The target is translation initiation factor IF-3 from the Microgenomates group, a protein that helps bacterial ribosomes begin translation.

Target sequence: MTRKNTLTKSYKINNQINVPQLRVIGDEGKQIGILSKDEAVDYALGQGMDLVLIGETAEPPVAKITDYKKFLYQEEKKAKEAKKGQRASGVKEVRVGSPFAAAGDIETRARQTITFLEAGYLVKVVVKFVGRSITHPEFGHRILNQIAEKVAGKGKIDKAAHFEGKFLSMTLSPVK

The starting minibinder had 70 residues: SFAEPYRRSETLYNAVLEEKDPKRRRRAKRAVLNIIQKKIDRLEAQGNSPAIRGQIAALRALAEKLEASP

Structure prediction before any mutation:
């Protein structure tokens, strides 16, 4: 027997709830409205359910009318599914070493970018300017536009191209 | 800045009307009628002013409307 949900979240329910008023959500997720705590508890118990405090920091605090055991089971299930669905996170950098990069090099960088996007990373694509190339920023923009086109369907522009010193960079995020 | 006691009872009345499942609606209806009656009882214990009588009359009208609903 492995440890079950050691991050057990316990919720205040029914008369354990110690606030004067609540925003109340019904069992099917429909907002009922703002009720006093006593009204909300009476309404939940009168239906054979529990009032569960789910949003302690909201103003007013938020409570849900539901079967508490069923609620806990569903929350545990959601936590397991979220954990299984996590992907890699972070930012990967793809560098184009020149604003005059050849088409083959651009294609290689685009494929590298796609690989990172499919893995769930943000991708910062940079073009390095050296010497007199800084007087021709249009070539760097052309490269970044070509890469953005080649990754269409897999990524979207998260941060538009801009200079950071001698680097022209943009950031791409995964499209799901 | 939250609603008056009558407005909260009207909120519950509307929650009953929005309940689609007949079994759930009957339970919700009974629960709200009990809540309204508790409010009436509390108001009656507070006194007999015209304001209290008006609040009780409004709550009774709401309860009658709820009892008559499907």
């Amino acid at each position: 027997m492995t440890r079950k949900n050691t991050l057990t979240k316990s919720y205040k329910i029914n008369n354990q709830i110690n606030v004067p008023q609540l925003r109340v959500i019904g069992d099917e997720g429909k907002q009922i409205g703002i009720l006093s705590k006593d009204e909300a508890v009476d309404y939940a118990l009168g239906q054979g359910m529990d009032l569960v405090l789910i949003g302690e920091t909201a103003e007013p605090p938020v409570a849900k009318i539901t079967d508490y055991k069923k609620f806990l089971y569903q929350e545990e299930k959601k936590a397991k599914e979220a954990k299984k669905g996590q992907r890699a996170s972070g930012v990967k950098e793809v560098r184009v070493g020149s604003p005059f990069a050849a088409a083959g090099d651009i294609e290689t960088r685009a494929r590298q970018t796609i690989t990172f996007l499919e893995a769930g990373y943000l991708v910062k694509v940079v073009v390095k300017f050296v010497g007199r190339s800084i007087t021709h920023p249009e070539f760097g923009h052309r490269i970044l536009n070509q890469i953005a086109e080649k990754v269409a369907g897999k990524g979207k522009i998260d941060k538009a191209a801009h200079f950071e010193g001698k680097f022209l960079s943009m950031t791409l995020s995964p499209v799901k | 800045s939250f609603a008056e006691p009558y407005r909260r009872s009207e909120t519950l009345y509307n929650a009953v009307l929005e309940e689609k499942d007949p079994k759930r609606r009957r339970r919700a209806k009974r629960a709200v009628l009990n809540i309204i009656q508790k409010k009436i009882d509390r108001l009656e214990a507070q006194g007999n002013s015209p304001a209290i009588r008006g609040q009780i009359a409004a709550l009774r009208a709401l309860a009658e409307k709820l009892e008559a609903s499907p």

The site combined a target strand bearing Ile32 and Leu35, a helix bearing Glu39, Asp42, Tyr43, Gly46 and Gln47, and a loop with Asp27, Glu28 and Lys30. Two binder helices lay against it. All structures and outcomes here are model predictions, and none has been checked by experiment. Each design was compared with its parent, the best design up to that point.

The first design changed Arg8 to Glu and Ala15 to Glu, both in the binder's first helix. Arg8 had rested on the target's Leu35 and formed a salt bridge with Glu39, while Ala15 had touched Ile32 and Tyr43. The predicted effect was strongly negative. Glu8 hydrogen-bonded to the target's Ser36 but put a negative charge beside Glu39. Glu15 paired with Lys30, yet sat against Ile32 and Tyr43, and the binder's Arg24 lost its bridge to Asp27. Charge repulsion and a carboxylate on a nonpolar surface could both have contributed.

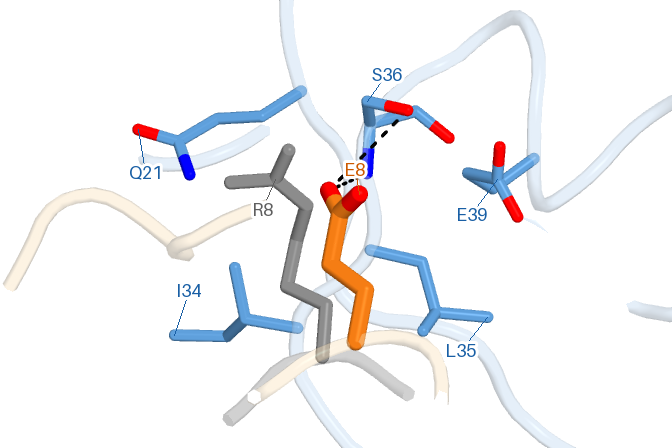
Arg8 to Glu near the target's Leu35, Ser36 and Glu39, with the old side chain gray, the new one orange and target residues blue. Each close-up shows one of several predicted models, with close polar atoms joined by dashes; the text counts only contacts that most of the models share.

Arg8 to Gln was next combined with Lys38 to Val, in the second helix. The old residues had formed salt bridges with the target's Glu39 and Asp42, respectively. Together the mutations had a negative predicted effect. Gln8 hydrogen-bonded to Ser36, and Val38 made no lasting contact. Neutral side chains probably could not make up for the lost charge pairs, though the cost of each was not separated.

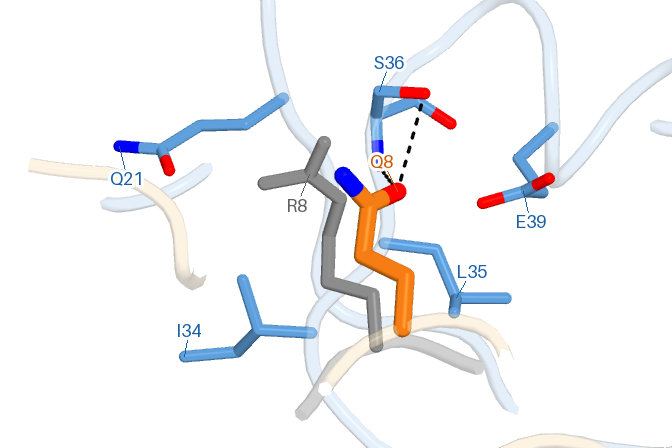
Arg8 to Gln, with the target's Leu35, Ser36 and Glu39.

Thr11 to Ile altered a first-helix residue lying on the target's Ile32 and Leu35. The predicted effect was positive, and this design became the parent. Ile11 touched the same residues. Isoleucine keeps threonine's branched shape but replaces the hydroxyl with hydrocarbon, which likely suited these greasy neighbors better.

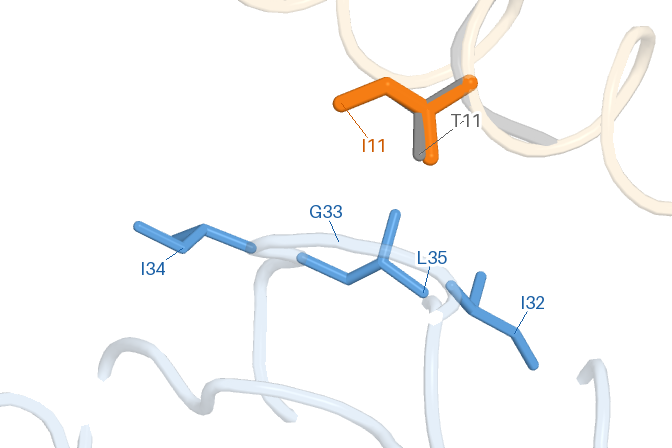
Thr11 to Ile against the target's Ile32 and Leu35.

In the second helix, Arg27 had leaned on the target's Gln47. Mutating Arg27 to His was predicted to be neutral, so the parent stayed. His27 only grazed Gly46 and Gln47, suggesting that the original contact contributed little.

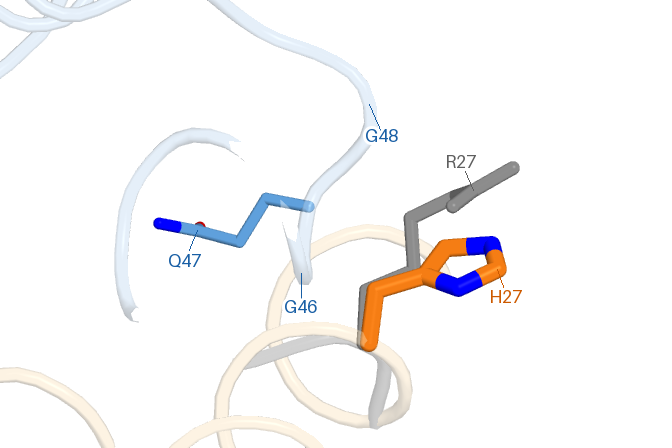
Arg27 to His beside the target's Gly46 and Gln47.

Glu18 to Asp shortened a first-helix side chain that had formed a salt bridge with the target's Lys30. The prediction was essentially unchanged. Asp18 scarcely reached Lys30, so this particular charge pair seemed dispensable.

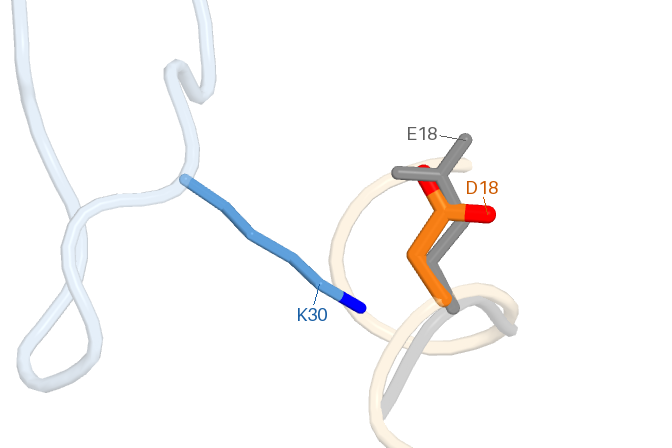
Glu18 to Asp near the target's Lys30.

Another design paired Leu12 to Lys with Arg24 to Met. Leu12 had nestled against the target's Leu35 and Tyr43, and Arg24, in the second helix, had bridged to Asp27 and Glu28. A large negative effect was predicted. The binder could no longer be placed reliably, leaving no new contacts to interpret. Putting charge into a hydrophobic patch and taking it away from an acidic loop were both plausible causes.

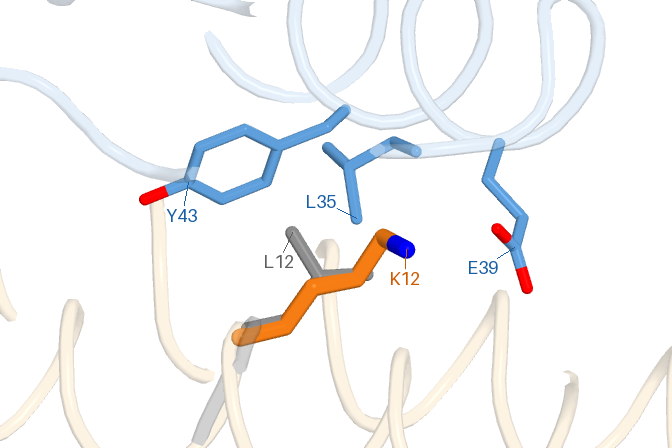
Leu12 to Lys, overlaid on the earlier design's pose, with the target's Leu35, Glu39 and Tyr43.

Leu12 to Ser came with Ala31 to Leu. Leu12 had contacted the target's Leu35 and Tyr43, while Ala31, in the second helix, had sat against Tyr43 and Gly46. Here the predicted effect was strongly negative, and the binder's position was again uncertain. Serine may have left a hollow where leucine had fitted, and the larger residue at 31 may have crowded the target helix.

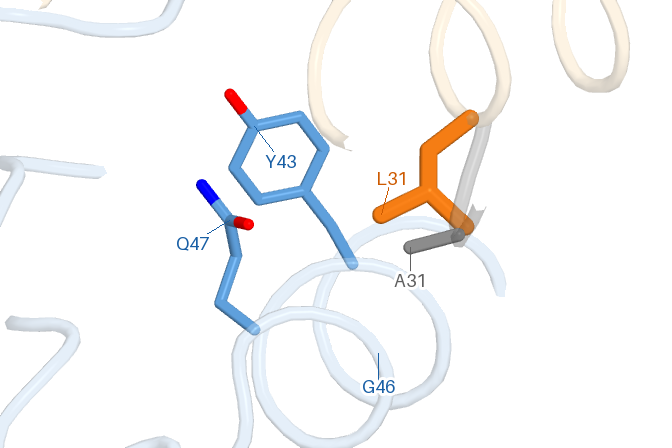
Ala31 to Leu by the target's Tyr43, Gly46 and Gln47.

Arg8 to Lys, made alone, kept the positive charge of a residue that had touched the target's Leu35 and Ser36 and paired with Glu39. The predicted effect was negative. Lys8 still lay against Leu35 and Glu39 and hydrogen-bonded to the Ile34 backbone, but the salt bridge was gone. Charge alone was apparently insufficient, and arginine's reach and broad guanidinium group probably mattered.

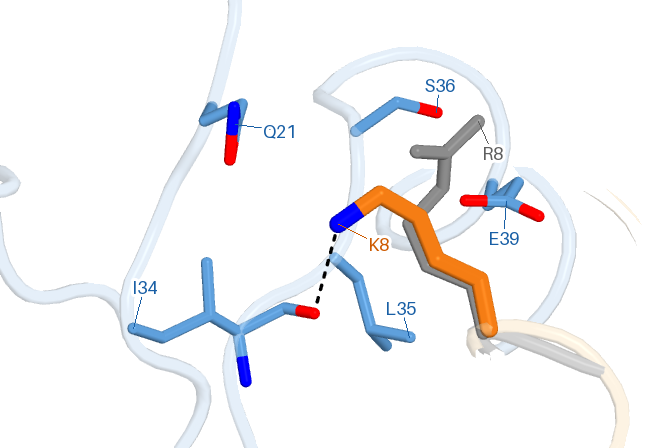
Arg8 to Lys among the target's Ile34, Leu35 and Glu39.

Arg8 to Val was then joined by Ile35 to Leu. Arg8 had spanned the target's Leu35, Ser36 and Glu39, and the binder's Ile35, in the second helix, had rested on Asp42 and Tyr43. The pair had a strongly negative predicted effect. The new leucine kept the same partners, whereas Val8 retained only an uncharged contact with Glu39. That pointed toward the loss of arginine, although the leucine's different shape could also have cost something.

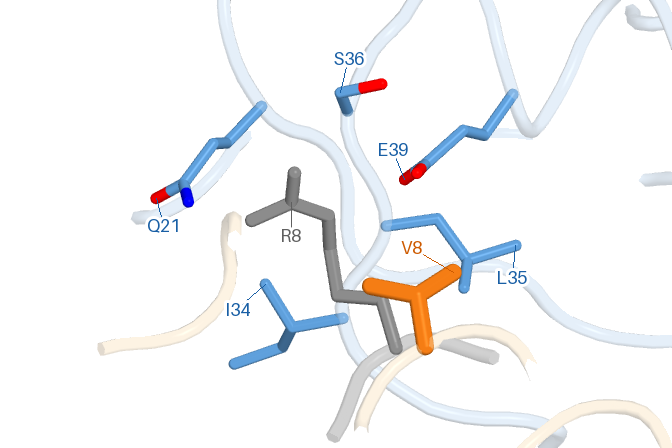
Arg8 to Val, with the target's Leu35, Ser36 and Glu39.

Ala15 to Leu and Glu18 to Ile added hydrocarbon to the first helix, where Ala15 had touched the target's Ile32 and Glu18 had paired with Lys30. The effect was predicted to be large and negative. Leu15 contacted Ile32 and Tyr43, Ile18 had no stable partner, and the binder's Arg24 lost its bridge to Asp27. That bridge had also disappeared in the design with Glu15, hinting that bulk at 15 shifted the binder, though neither substitution was tested alone.

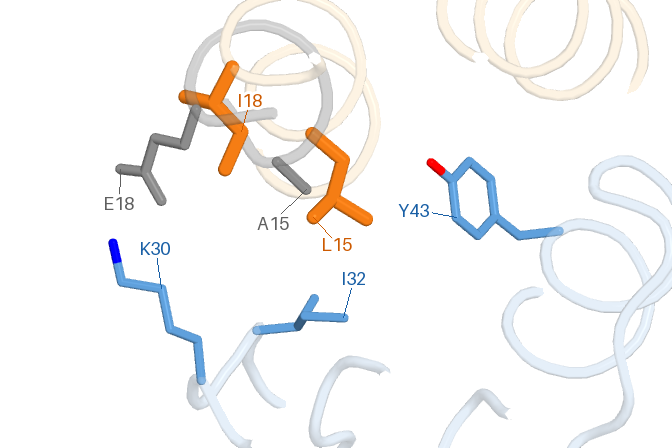
Ala15 to Leu and Glu18 to Ile, facing the target's Lys30, Ile32 and Tyr43.

The binder's Lys39, in the second helix, had formed a salt bridge with the target's Glu39. Lys39 to Arg left the prediction about level, and the parent was kept. Arg39 made no persistent contact, so this bridge appeared less important than the one from Arg8.

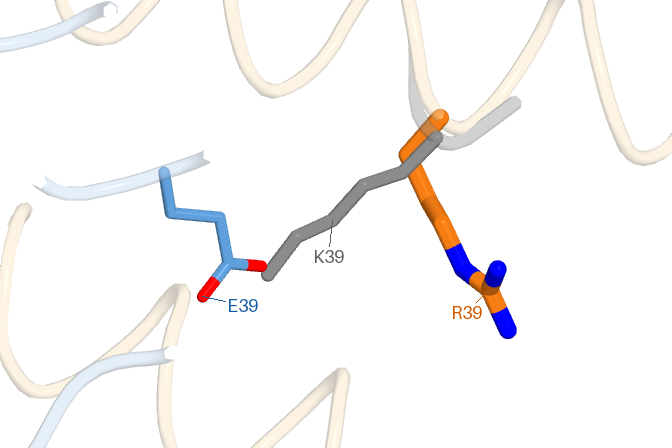
The binder's Lys39 to Arg near the target's Glu39.

Leu12 to Tyr, on its own, put an aromatic ring where leucine had met the target's Leu35 and Tyr43. Its predicted effect was strongly negative. No dependable binding position emerged. Taken with the lysine and serine designs, this suggested a snug nonpolar space that suited leucine's size and shape.

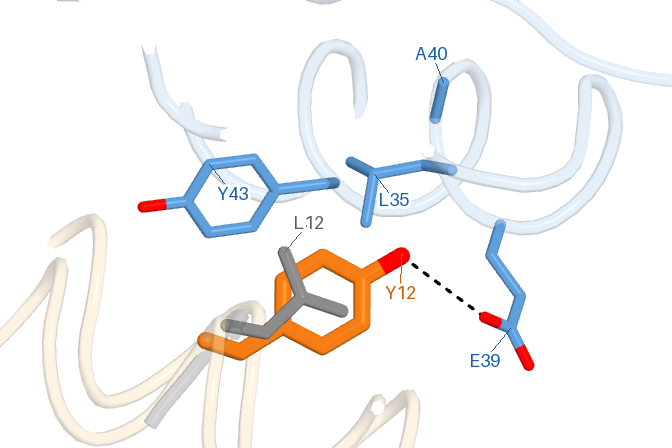
Leu12 to Tyr among the target's Leu35, Glu39 and Tyr43.

Pro5 to Glu and Leu17 to Gln both lay in the first helix. Pro5 had only brushed the target's Glu39, and Leu17 had made no consistent contact. The predicted effect was positive, making this the new parent. Gln17 stayed clear of the target, and Glu5 brought a like charge near Glu39, so the contacts did not explain the gain. Removing a helical proline or a possibly exposed leucine may have helped the binder's own fold.

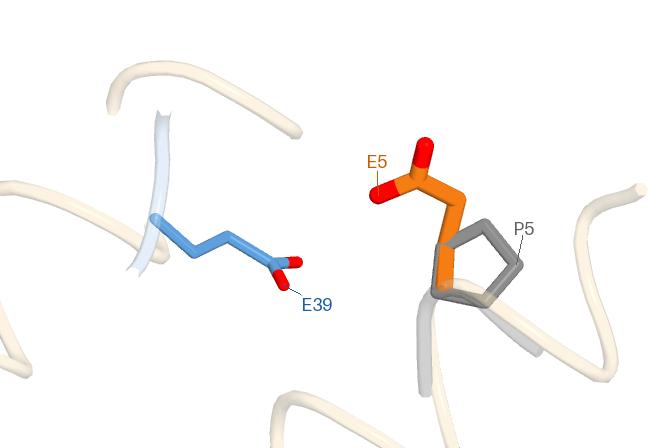
Pro5 to Glu near the target's Glu39.

Arg8 to Tyr was tried with Val32 to Met. Arg8 had lain on the target's Leu35 and bridged to Glu39, while Val32, in the second helix, had touched Tyr43. The prediction moved in the negative direction. Tyr8 contacted Leu35, Ser36 and Glu39 and hydrogen-bonded to the target's Gln21, but could not form a salt bridge. Met32 lost touch with Tyr43, and Arg24 no longer paired with Asp27. Any of these losses may have outweighed the new contacts.

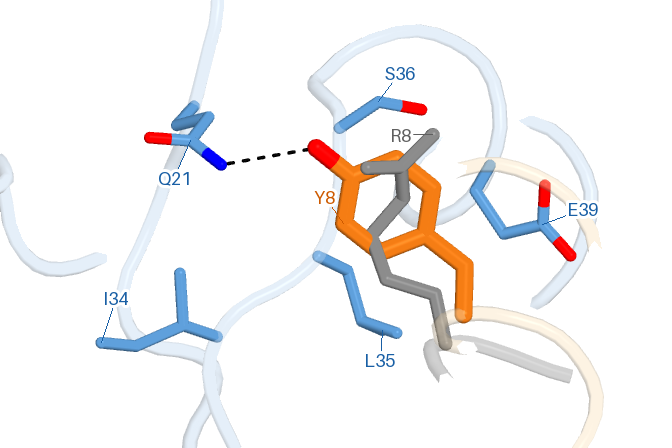
Arg8 to Tyr, with the target's Gln21, Leu35, Ser36 and Glu39.

Glu5 to Ile removed the negative charge that had sat near the target's Glu39. The predicted effect was neutral, and the parent remained. Ile5 did not engage the target. The earlier gain therefore seemed not to require glutamate, and might have come from losing proline, from Gln17, or from both.

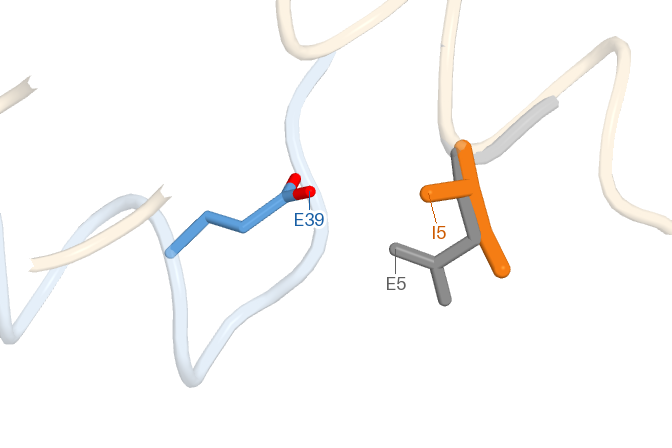
Glu5 to Ile beside the target's Glu39.

The best design overall carried Pro5 to Glu, Thr11 to Ile and Leu17 to Gln. Its predicted improvement over the start was large, and its interface was modelled with confidence. In that model, the binder's Glu19 had taken over from Glu18 as the partner of the target's Lys30.

Its sequence was: SFAEEYRRSEILYNAVQEEKDPKRRRRAKRAVLNIIQKKIDRLEAQGNSPAIRGQIAALRALAEKLEASP

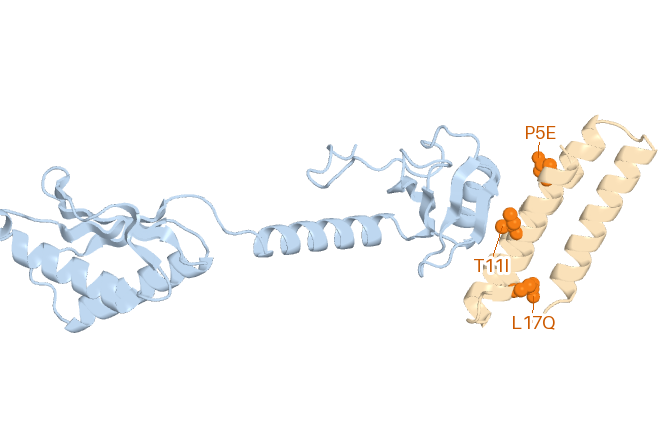
The final complex, with the target pale blue, the binder pale orange and side chains that differ from the start shown as orange spheres.

For this target, the predictions favored a closely fitted hydrophobic center: binder Ile11 on the target's Ile32 and Leu35, and binder Leu12 between Leu35 and Tyr43. They also favored arginine at 8, paired with the target's Glu39, which even lysine did not match. On weaker evidence from paired mutations, they supported keeping small alanines at 15 and 31, the binder's Val32 and Ile35 against Tyr43, and Arg24 and Lys38 opposite acidic target residues. Binder positions 5, 18, 27 and 39 tolerated some substitution. The changes to avoid, by these predictions, were replacing Arg8 or Leu12 and, less certainly, adding bulk or charge where the alanines met the target.